# Side-chain swaps in an antibody Fv against a Legionella DUF1311 protein

The target, a DUF1311 domain-containing protein from Legionella: MINMKLKATLIACLSVLTLSSYANSSENKEVILQQCHDLASTVASLVSSQAKKTCAEKLVIASLHIDTAADWIVEDVHSAAKQELDNAIYSLQYAELNSCNRYIQISHSKLEAQRIKSLL

The starting Fv: VH: DVQLQESGPGLVKPSQSLSLTCSVTGYGPDKGFRENWIRQFPGNKLEWMGYINAFALTAYNPSLKNRVSITRDTSKNQFFLKLNSVTAEDTARYYCTRRSGTLFYWGQGTLVTVSA VL: DIVMTQSQKFMSTSVGDRVSITCKASQNVYNSLAWYQQKPGQSPKLLIYSASYRYTGVPDRFTGSGSGTDFTLTINNMKSEDLADYFCQQLLNGQLTFGAGTKLELK

Predicted structure:
Amino acid sequence: MINMKLKATLIACLSVLTLSSYANSSENKEVILQQCHDLASTVASLVSSQAKKTCAEKLVIASLHIDTAADWIVEDVHSAAKQELDNAIYSLQYAELNSCNRYIQISHSKLEAQRIKSLL
Amino acid sequence: DVQLQESGPGLVKPSQSLSLTCSVTGYGPDKGFRENWIRQFPGNKLEWMGYINAFALTAYNPSLKNRVSITRDTSKNQFFLKLNSVTAEDTARYYCTRRSGTLFYWGQGTLVTVSA
Amino acid sequence: DIVMTQSQKFMSTSVGDRVSITCKASQNVYNSLAWYQQKPGQSPKLLIYSASYRYTGVPDRFTGSGSGTDFTLTINNMKSEDLADYFCQQLLNGQLTFGAGTKLELK
């Protein structure tokens, strides 16, 4: 009687913990993917404000790498996703340091790419 | 669900431009997708030509990048292939495709013949 | 450029056989590899994504394996409807490079 009551309580607690962990894990992946898509969109939106061709090209490259990182995250290949984010960060850093228009938003985008990478 | 359909002329003369349309119907995500052109030669070799993503950014096969352009008309839910300076070696079946995460969509393909 | 090599253009087989089709990448593509089946007059159909995950509706006799540079598509208990062309494709850095294909034929 007491052992069955304790077993039922432990099973219920484990079920709640596993459901919460599973929900958080799925939510975290979907949240990270949404953050990648939003960041890629933001970087793409900065392209049209660029006067220098090299600035526009670096921002296109960065946006494409962030988009590719999301593809790797879908496939659960975090090492490849991190490499794509690093490539984006290098391109954003170039734009940040080379008199590109909207440098504050470029700098913020670089920091956001670094933050997303740290979640992987 | 998403469906893709290619359309355009089936015959193009050498040195002219090939232009194809992909019409996208059905419901799907509006972010995090890529729309591709892929062609298949006689003898069945497949070649990826390029894509346009949800933000209209493009990437092209380096072997084609001086001849190919991909554009989109979002209001018509269509994207386009233009291939310049065609030769008989561009004769192929042309497919449009869409990938969204683990969802892969292919059109039926359209045959384009380049002949005098 | 990443080159995808399917070393056998043709493979002869019989119904009921276990068939293995190989694909080799010229550099590391991790697990980002797809396998397609194509029958005459049809568009390519996705069988396997991420090296080993079966696409929706694909029979479990199709299995994908490998990572890095060496990949295999295995068909267990081959059926007559499996006679087709098979292509591998990789997705590294946004390029979607295909192998030249392997045609599966009856002995």

The site is a largely helical surface, with acidic residues (D38, D67, D71, E75) set among nonpolar ones (A40, A44, V60, L64, W72). At the start, the heavy chain (HC) makes the salt bridges and covers the patch between target A40 and L64, while the light chain (LC) gathers around target W72. Residues marked HC or LC belong to the antibody and are numbered sequentially along each chain; unmarked residues belong to the target.

All structures and binding outcomes here come from computation, not from measurement. Each candidate is built on the best design so far, the incumbent, and is compared with it.

## HC K31Y and LC S50N

HC K31, in CDR-H1, forms a salt bridge with D38, and LC S50, in CDR-L2, lies against E75. Swapping them for tyrosine and asparagine is predicted to impair binding, so the starting design stays.

The tyrosine rests on H37 in place of the ion pair. The asparagine still lies against E75 and hydrogen-bonds to its backbone, while HC L57 loses touch with V60. The new contacts apparently fail to cover the losses, though either swap could be responsible.

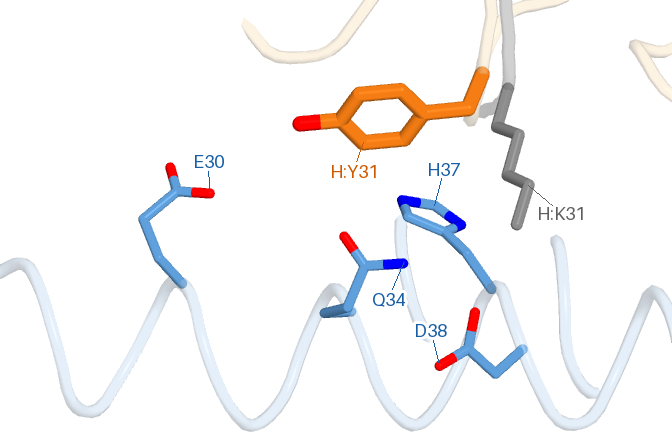
HC K31Y near target Q34, H37 and D38, with the old side chain in gray, the new one in orange and target residues in blue. The close-ups each come from a single predicted structure, whose polar contacts are dashed; a bond that most other predictions lack is treated as absent in the text.

## HC K31N and HC R34Q

This candidate puts neutral amides at two basic CDR-H1 positions. HC K31 pairs with D38, and HC R34 pairs with D67 and D71 while hydrogen-bonding to T68. Predicted affinity falls steeply, and the pair is discarded.

The Fv no longer has a reliable placement, so there are no new contacts to read. An amide can hydrogen-bond to a carboxylate but cannot balance its charge, which probably matters most where D67 and D71 sit a helical turn apart.

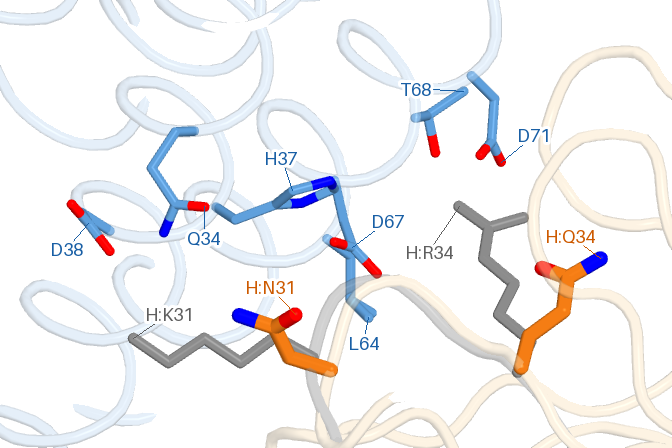
HC K31N and HC R34Q, laid onto the incumbent's pose, with target D38, D67, T68 and D71.

## HC T102V and LC L92Y

HC T102, in CDR-H3, only grazes V74, whereas LC L92, in CDR-L3, sits against W72. Together, the swaps are predicted to destabilize the complex severely, and neither is kept.

No dependable binding mode emerges. A tyrosine may be too bulky beside the W72 indole, or valine may remove a useful hydroxyl from a loop facing acidic residues. This candidate cannot separate the two.

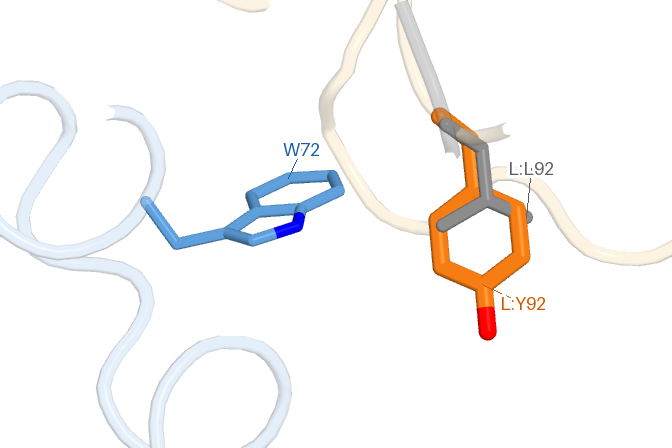
LC L92Y, laid onto the incumbent's pose, beside target W72.

## HC Y51Q and HC G101P

HC Y51, in CDR-H2, covers L64, and HC G101, in CDR-H3, just brushes V74. With glutamine and proline in their places, predicted affinity drops sharply and the incumbent stands.

The model cannot settle on a pose. Glutamine offers a leucine less nonpolar surface than an aromatic ring does, and proline restricts a backbone that glycine leaves flexible. Either could plausibly unseat the Fv.

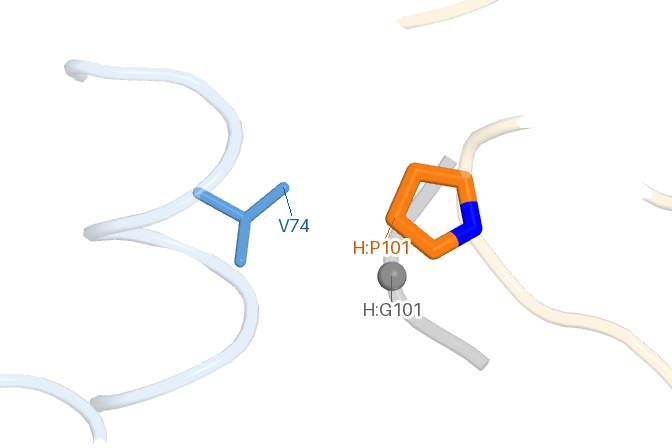
HC G101P, laid onto the incumbent's pose, next to target V74.

## HC R99H and LC S32K

HC R99, in CDR-H3, forms a salt bridge with E75, and LC S32, in CDR-L1, tucks against W72. The candidate is predicted to impair binding badly and goes no further.

Its position on the target is too uncertain to assign contacts. A long, charged lysine may not fit where serine meets the indole, and a rigid imidazole may sit poorly in CDR-H3. The lost ion pair need not be the cause.

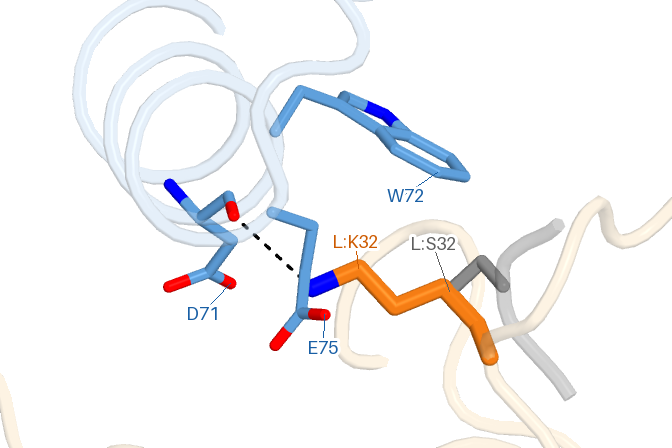
LC S32K with target D71, W72 and E75.

## HC R34H and LC V29I

HC R34 engages D67, D71 and T68, while LC V29, in CDR-L1, is at the very edge of W72. Predicted affinity falls with this pair, leaving the starting design in place.

The histidine keeps only a hydrogen bond to D67, the isoleucine remains as peripheral as the valine, and LC S50 comes off E75. Histidine is shorter than arginine and mostly neutral, so the likelier cause is the missing positive charge between the aspartates, in keeping with the glutamine result.

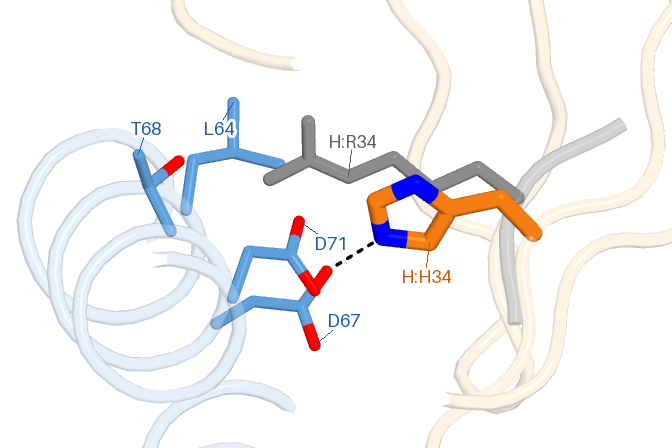
HC R34H with target L64, D67, T68 and D71.

## HC G32Y and HC F55Y

HC G32, in CDR-H1, makes only glancing contact with H37. HC F55, in CDR-H2, lies across A40, S41 and A44. Tyrosines at both positions are predicted to stabilize the complex, and this candidate becomes the incumbent.

HC Y32 leans on H37 and hydrogen-bonds to Q34. HC Y55 preserves the phenylalanine's packing and adds a hydrogen bond to the H37 backbone. Small side chains leave this helix face open to a flat ring, and the hydroxyls find polar partners, which probably explains the joint gain.

Some contacts disappear: HC K31 with D38, HC R34 with T68, and LC S50 with E75. The D38 salt bridge is therefore dispensable, at least with these tyrosines present.

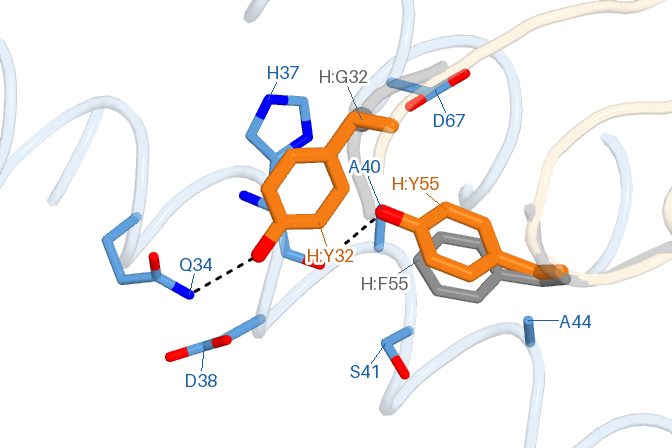
HC G32Y and HC F55Y with target Q34, H37, A40, S41 and A44.

## HC R34K and HC T102S

In the new incumbent, HC R34 still bridges D67 and D71, and HC T102 has no persistent contact with the target. With lysine and serine, predicted affinity rises, and both swaps are carried forward.

The lysine holds both aspartates, the serine hydrogen-bonds to E75, and HC N53 gains a hydrogen bond to D67. Taken with the glutamine and histidine candidates, this suggests that HC position 34 needs a positive charge more than arginine specifically. Losing threonine's methyl may free the hydroxyl to reach E75, but the credit cannot be divided between the swaps.

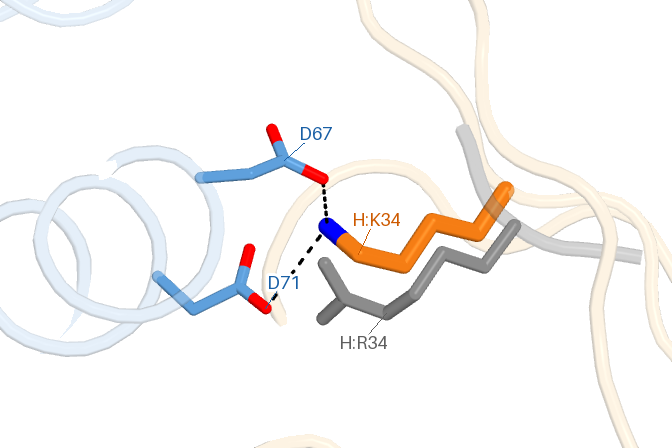
HC R34K with target D67 and D71.

## LC L91R

LC L91, in CDR-L3, lightly touches D71 and W72. Swapping it for arginine leaves predicted affinity essentially unchanged, and the incumbent keeps its leucine.

The arginine only skims E75 and forms no salt bridge. Adding positive charge near an acidic surface seems to bring little unless the side chain actually pairs with a carboxylate.

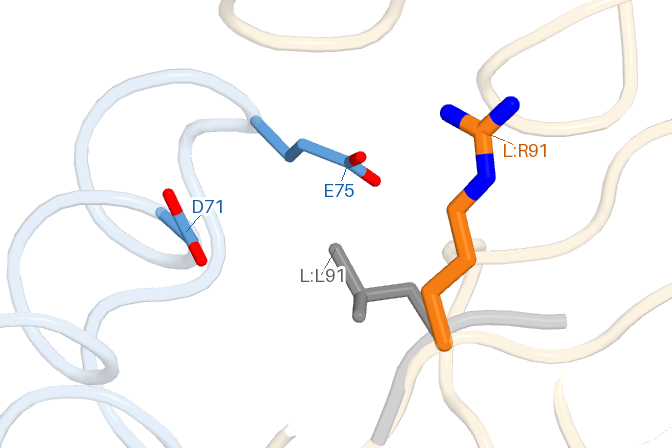
LC L91R near target D71 and E75.

## HC L57N and LC G94A

HC L57, in CDR-H2, nestles among A44, V60 and L64, and LC G94, in CDR-L3, has a marginal contact with T68. These swaps are predicted to destabilize the complex greatly, and both are dropped.

No credible docked arrangement remains. Asparagine is close to leucine in size but brings a polar amide to a hydrophobic patch, making it the natural suspect. The alanine could also disturb a loop conformation that depends on glycine.

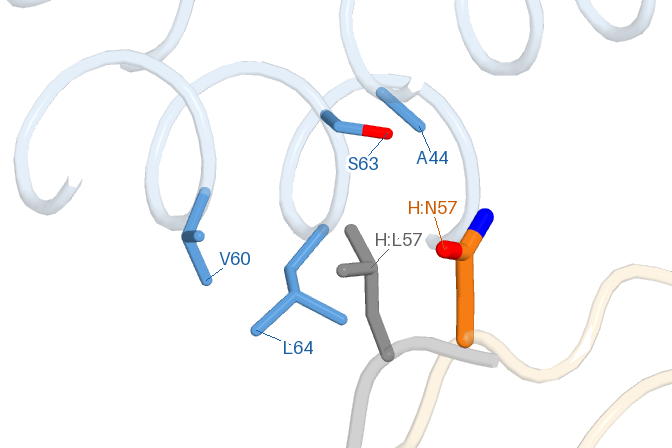
HC L57N, laid onto the incumbent's pose, among target A44, V60 and L64.

## HC N53R

HC N53, in CDR-H2, hydrogen-bonds to D67. Arginine here, with no other change, is predicted to impair binding severely, so the asparagine stays.

The arginine lies along D67 without forming a salt bridge and hydrogen-bonds to S63 instead. Nearby, HC Y55 loses both its bond to the H37 backbone and its contact with A40. The long side chain probably overshoots the aspartate and pushes its neighbor out of position.

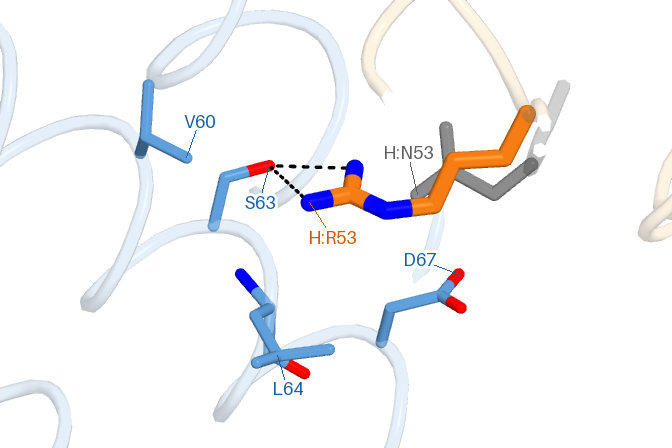
HC N53R with target S63, L64 and D67.

## HC Y32F and HC L57V

HC Y32 rests on H37 and hydrogen-bonds to Q34, while HC L57 spans A44, V60 and L64. One swap removes a hydroxyl and the other shortens an aliphatic side chain. Predicted affinity falls a long way, and the incumbent is retained.

The phenylalanine keeps H37 but cannot bond to Q34, and the valine reaches only L64. The Fv shifts, bringing HC A59 onto L64 and breaking the bonds from HC N53 to D67 and from HC Y55 to the H37 backbone. The hydroxyl and the leucine's reach may both help hold the HC in register, though neither is tested alone.

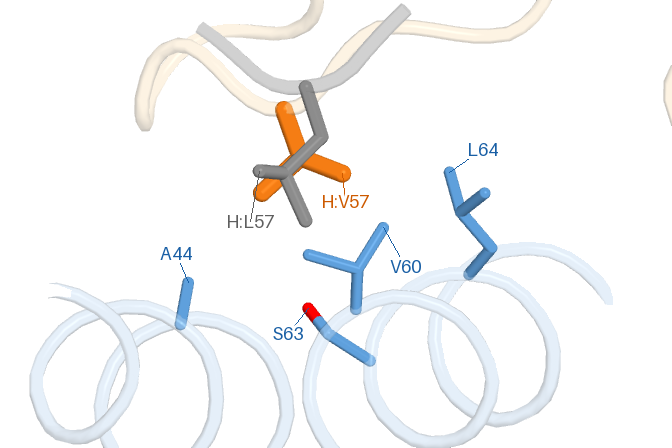
HC L57V with target A44, V60 and L64.

## HC R99S

HC R99, originally paired with E75, now forms a salt bridge with D71. Serine in its place is predicted to improve binding, and the candidate takes over as incumbent.

The serine itself makes no lasting target contact, and the gains appear elsewhere. The HC S102 backbone hydrogen-bonds to E75, LC S50 bonds to the E75 backbone, and LC Y30 settles against S79. Since HC K34 already serves D71, the arginine may have been redundant, and removing its bulk may let the neighboring loops seat more closely. The earlier HC R99H result would then reflect histidine's shape or the accompanying LC S32K.

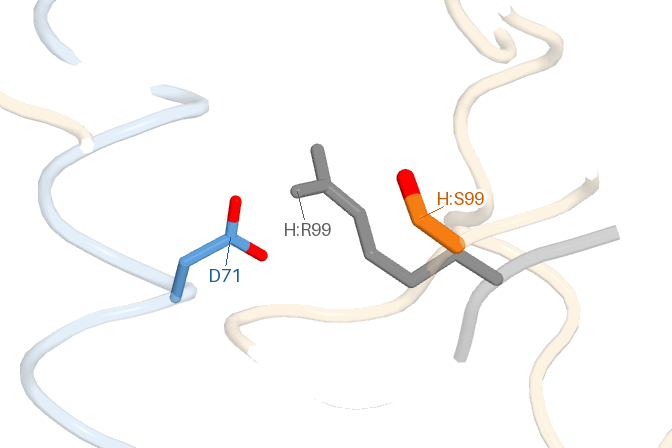
HC R99S near target D71.

## HC Y55L and HC L103K

HC Y55 now hydrogen-bonds to both the backbone and side chain of H37 and lies over A40, S41, A44 and D67. HC L103, in CDR-H3, has no regular target contact. The pair is predicted to destabilize the complex and is set aside.

The leucine retains only A40 and S41, and the lysine finds no partner. HC L57 picks up L64, but LC S50 loses its bond to the E75 backbone. Losing the broad ring and its hydroxyl is the simplest explanation, although an indirect effect of the lysine remains possible.

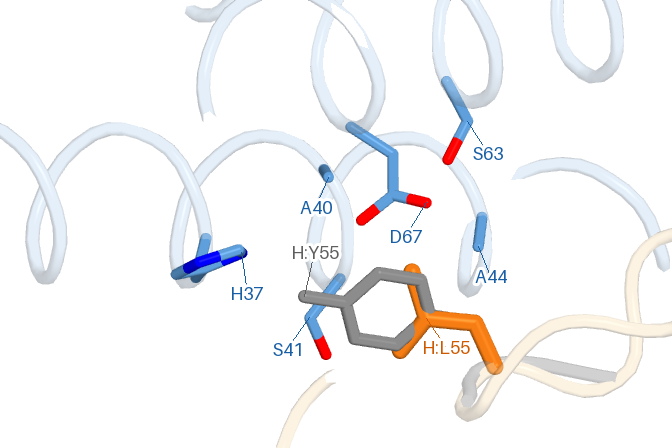
HC Y55L with target H37, A40, S41, A44 and D67.

## LC S32T and LC N93S

LC S32 sits against W72. LC N93, in CDR-L3, contacts H65 and hydrogen-bonds to N87 and, through its backbone, to E84. Predicted affinity is about level after these swaps, so the incumbent holds.

The threonine still meets W72, while the serine keeps only the backbone bond to E84. HC G101 gains a backbone bond to D71, whereas LC Y49 loses its packing on E75 and LC S50 its bond to that residue's backbone. The changes may roughly cancel, and the asparagine's side-chain contacts appear not to be essential.

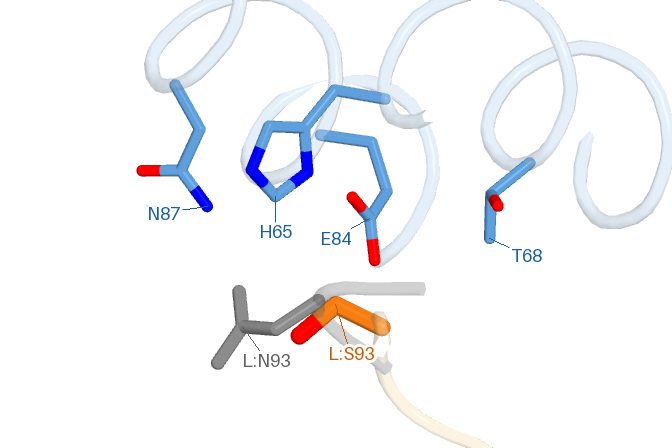
LC N93S with target H65, E84 and N87.

## The resulting Fv

The best design overall is the HC R99S candidate: VH: DVQLQESGPGLVKPSQSLSLTCSVTGYGPDKYFKENWIRQFPGNKLEWMGYINAYALTAYNPSLKNRVSITRDTSKNQFFLKLNSVTAEDTARYYCTRSSGSLFYWGQGTLVTVSA VL: DIVMTQSQKFMSTSVGDRVSITCKASQNVYNSLAWYQQKPGQSPKLLIYSASYRYTGVPDRFTGSGSGTDFTLTINNMKSEDLADYFCQQLLNGQLTFGAGTKLELK

It carries HC G32Y, R34K, F55Y, R99S and T102S, with the LC unchanged. Its predicted binding is far better than that of the starting Fv, and its interface is modelled with confidence.

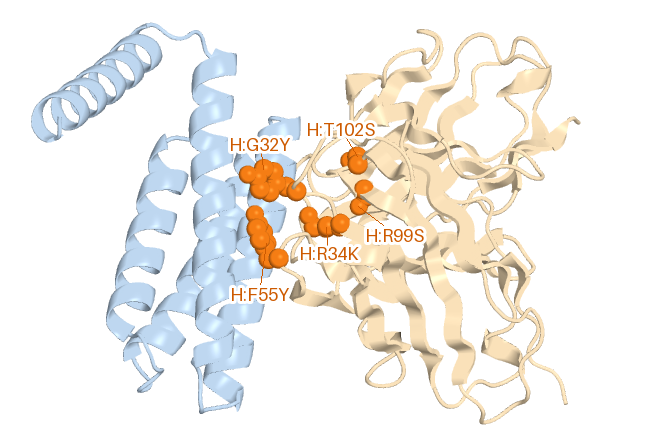
The whole complex, with the target in pale blue, the Fv in pale orange and side chains that differ from the start as orange spheres.

## What this target wants from a binder

The predictions favor tyrosines at HC 32 and 55, packing along the helix from Q34 to A44 and hydrogen-bonding to it. The hydrophobic patch of A44, V60 and L64 suits a leucine at HC 57, with HC Y51 covering L64. D67 and D71 call for a well-placed positive charge at HC 34, lysine in the best design, with a compact asparagine at HC 53 alongside. In CDR-H3, serine is favored at HC 102, where it bonds to E75, and at HC 99, where it seems to make room.

On the LC side, the best model has a small residue at LC 32 and leucine at LC 91 against W72. LC Y49 and S50 meet E75, and LC Y30, L92 and N93 cover the stretch from S79 to N87.

The predictions argue against arginine at HC 53 and against adding charge merely because the surface is acidic. On the less certain evidence of paired swaps, they also disfavor a neutral residue at HC 34, a shorter or polar one at HC 57, removal of the HC tyrosines, proline at HC 101, and extra bulk at LC 32 or 92 on the scale of lysine or tyrosine.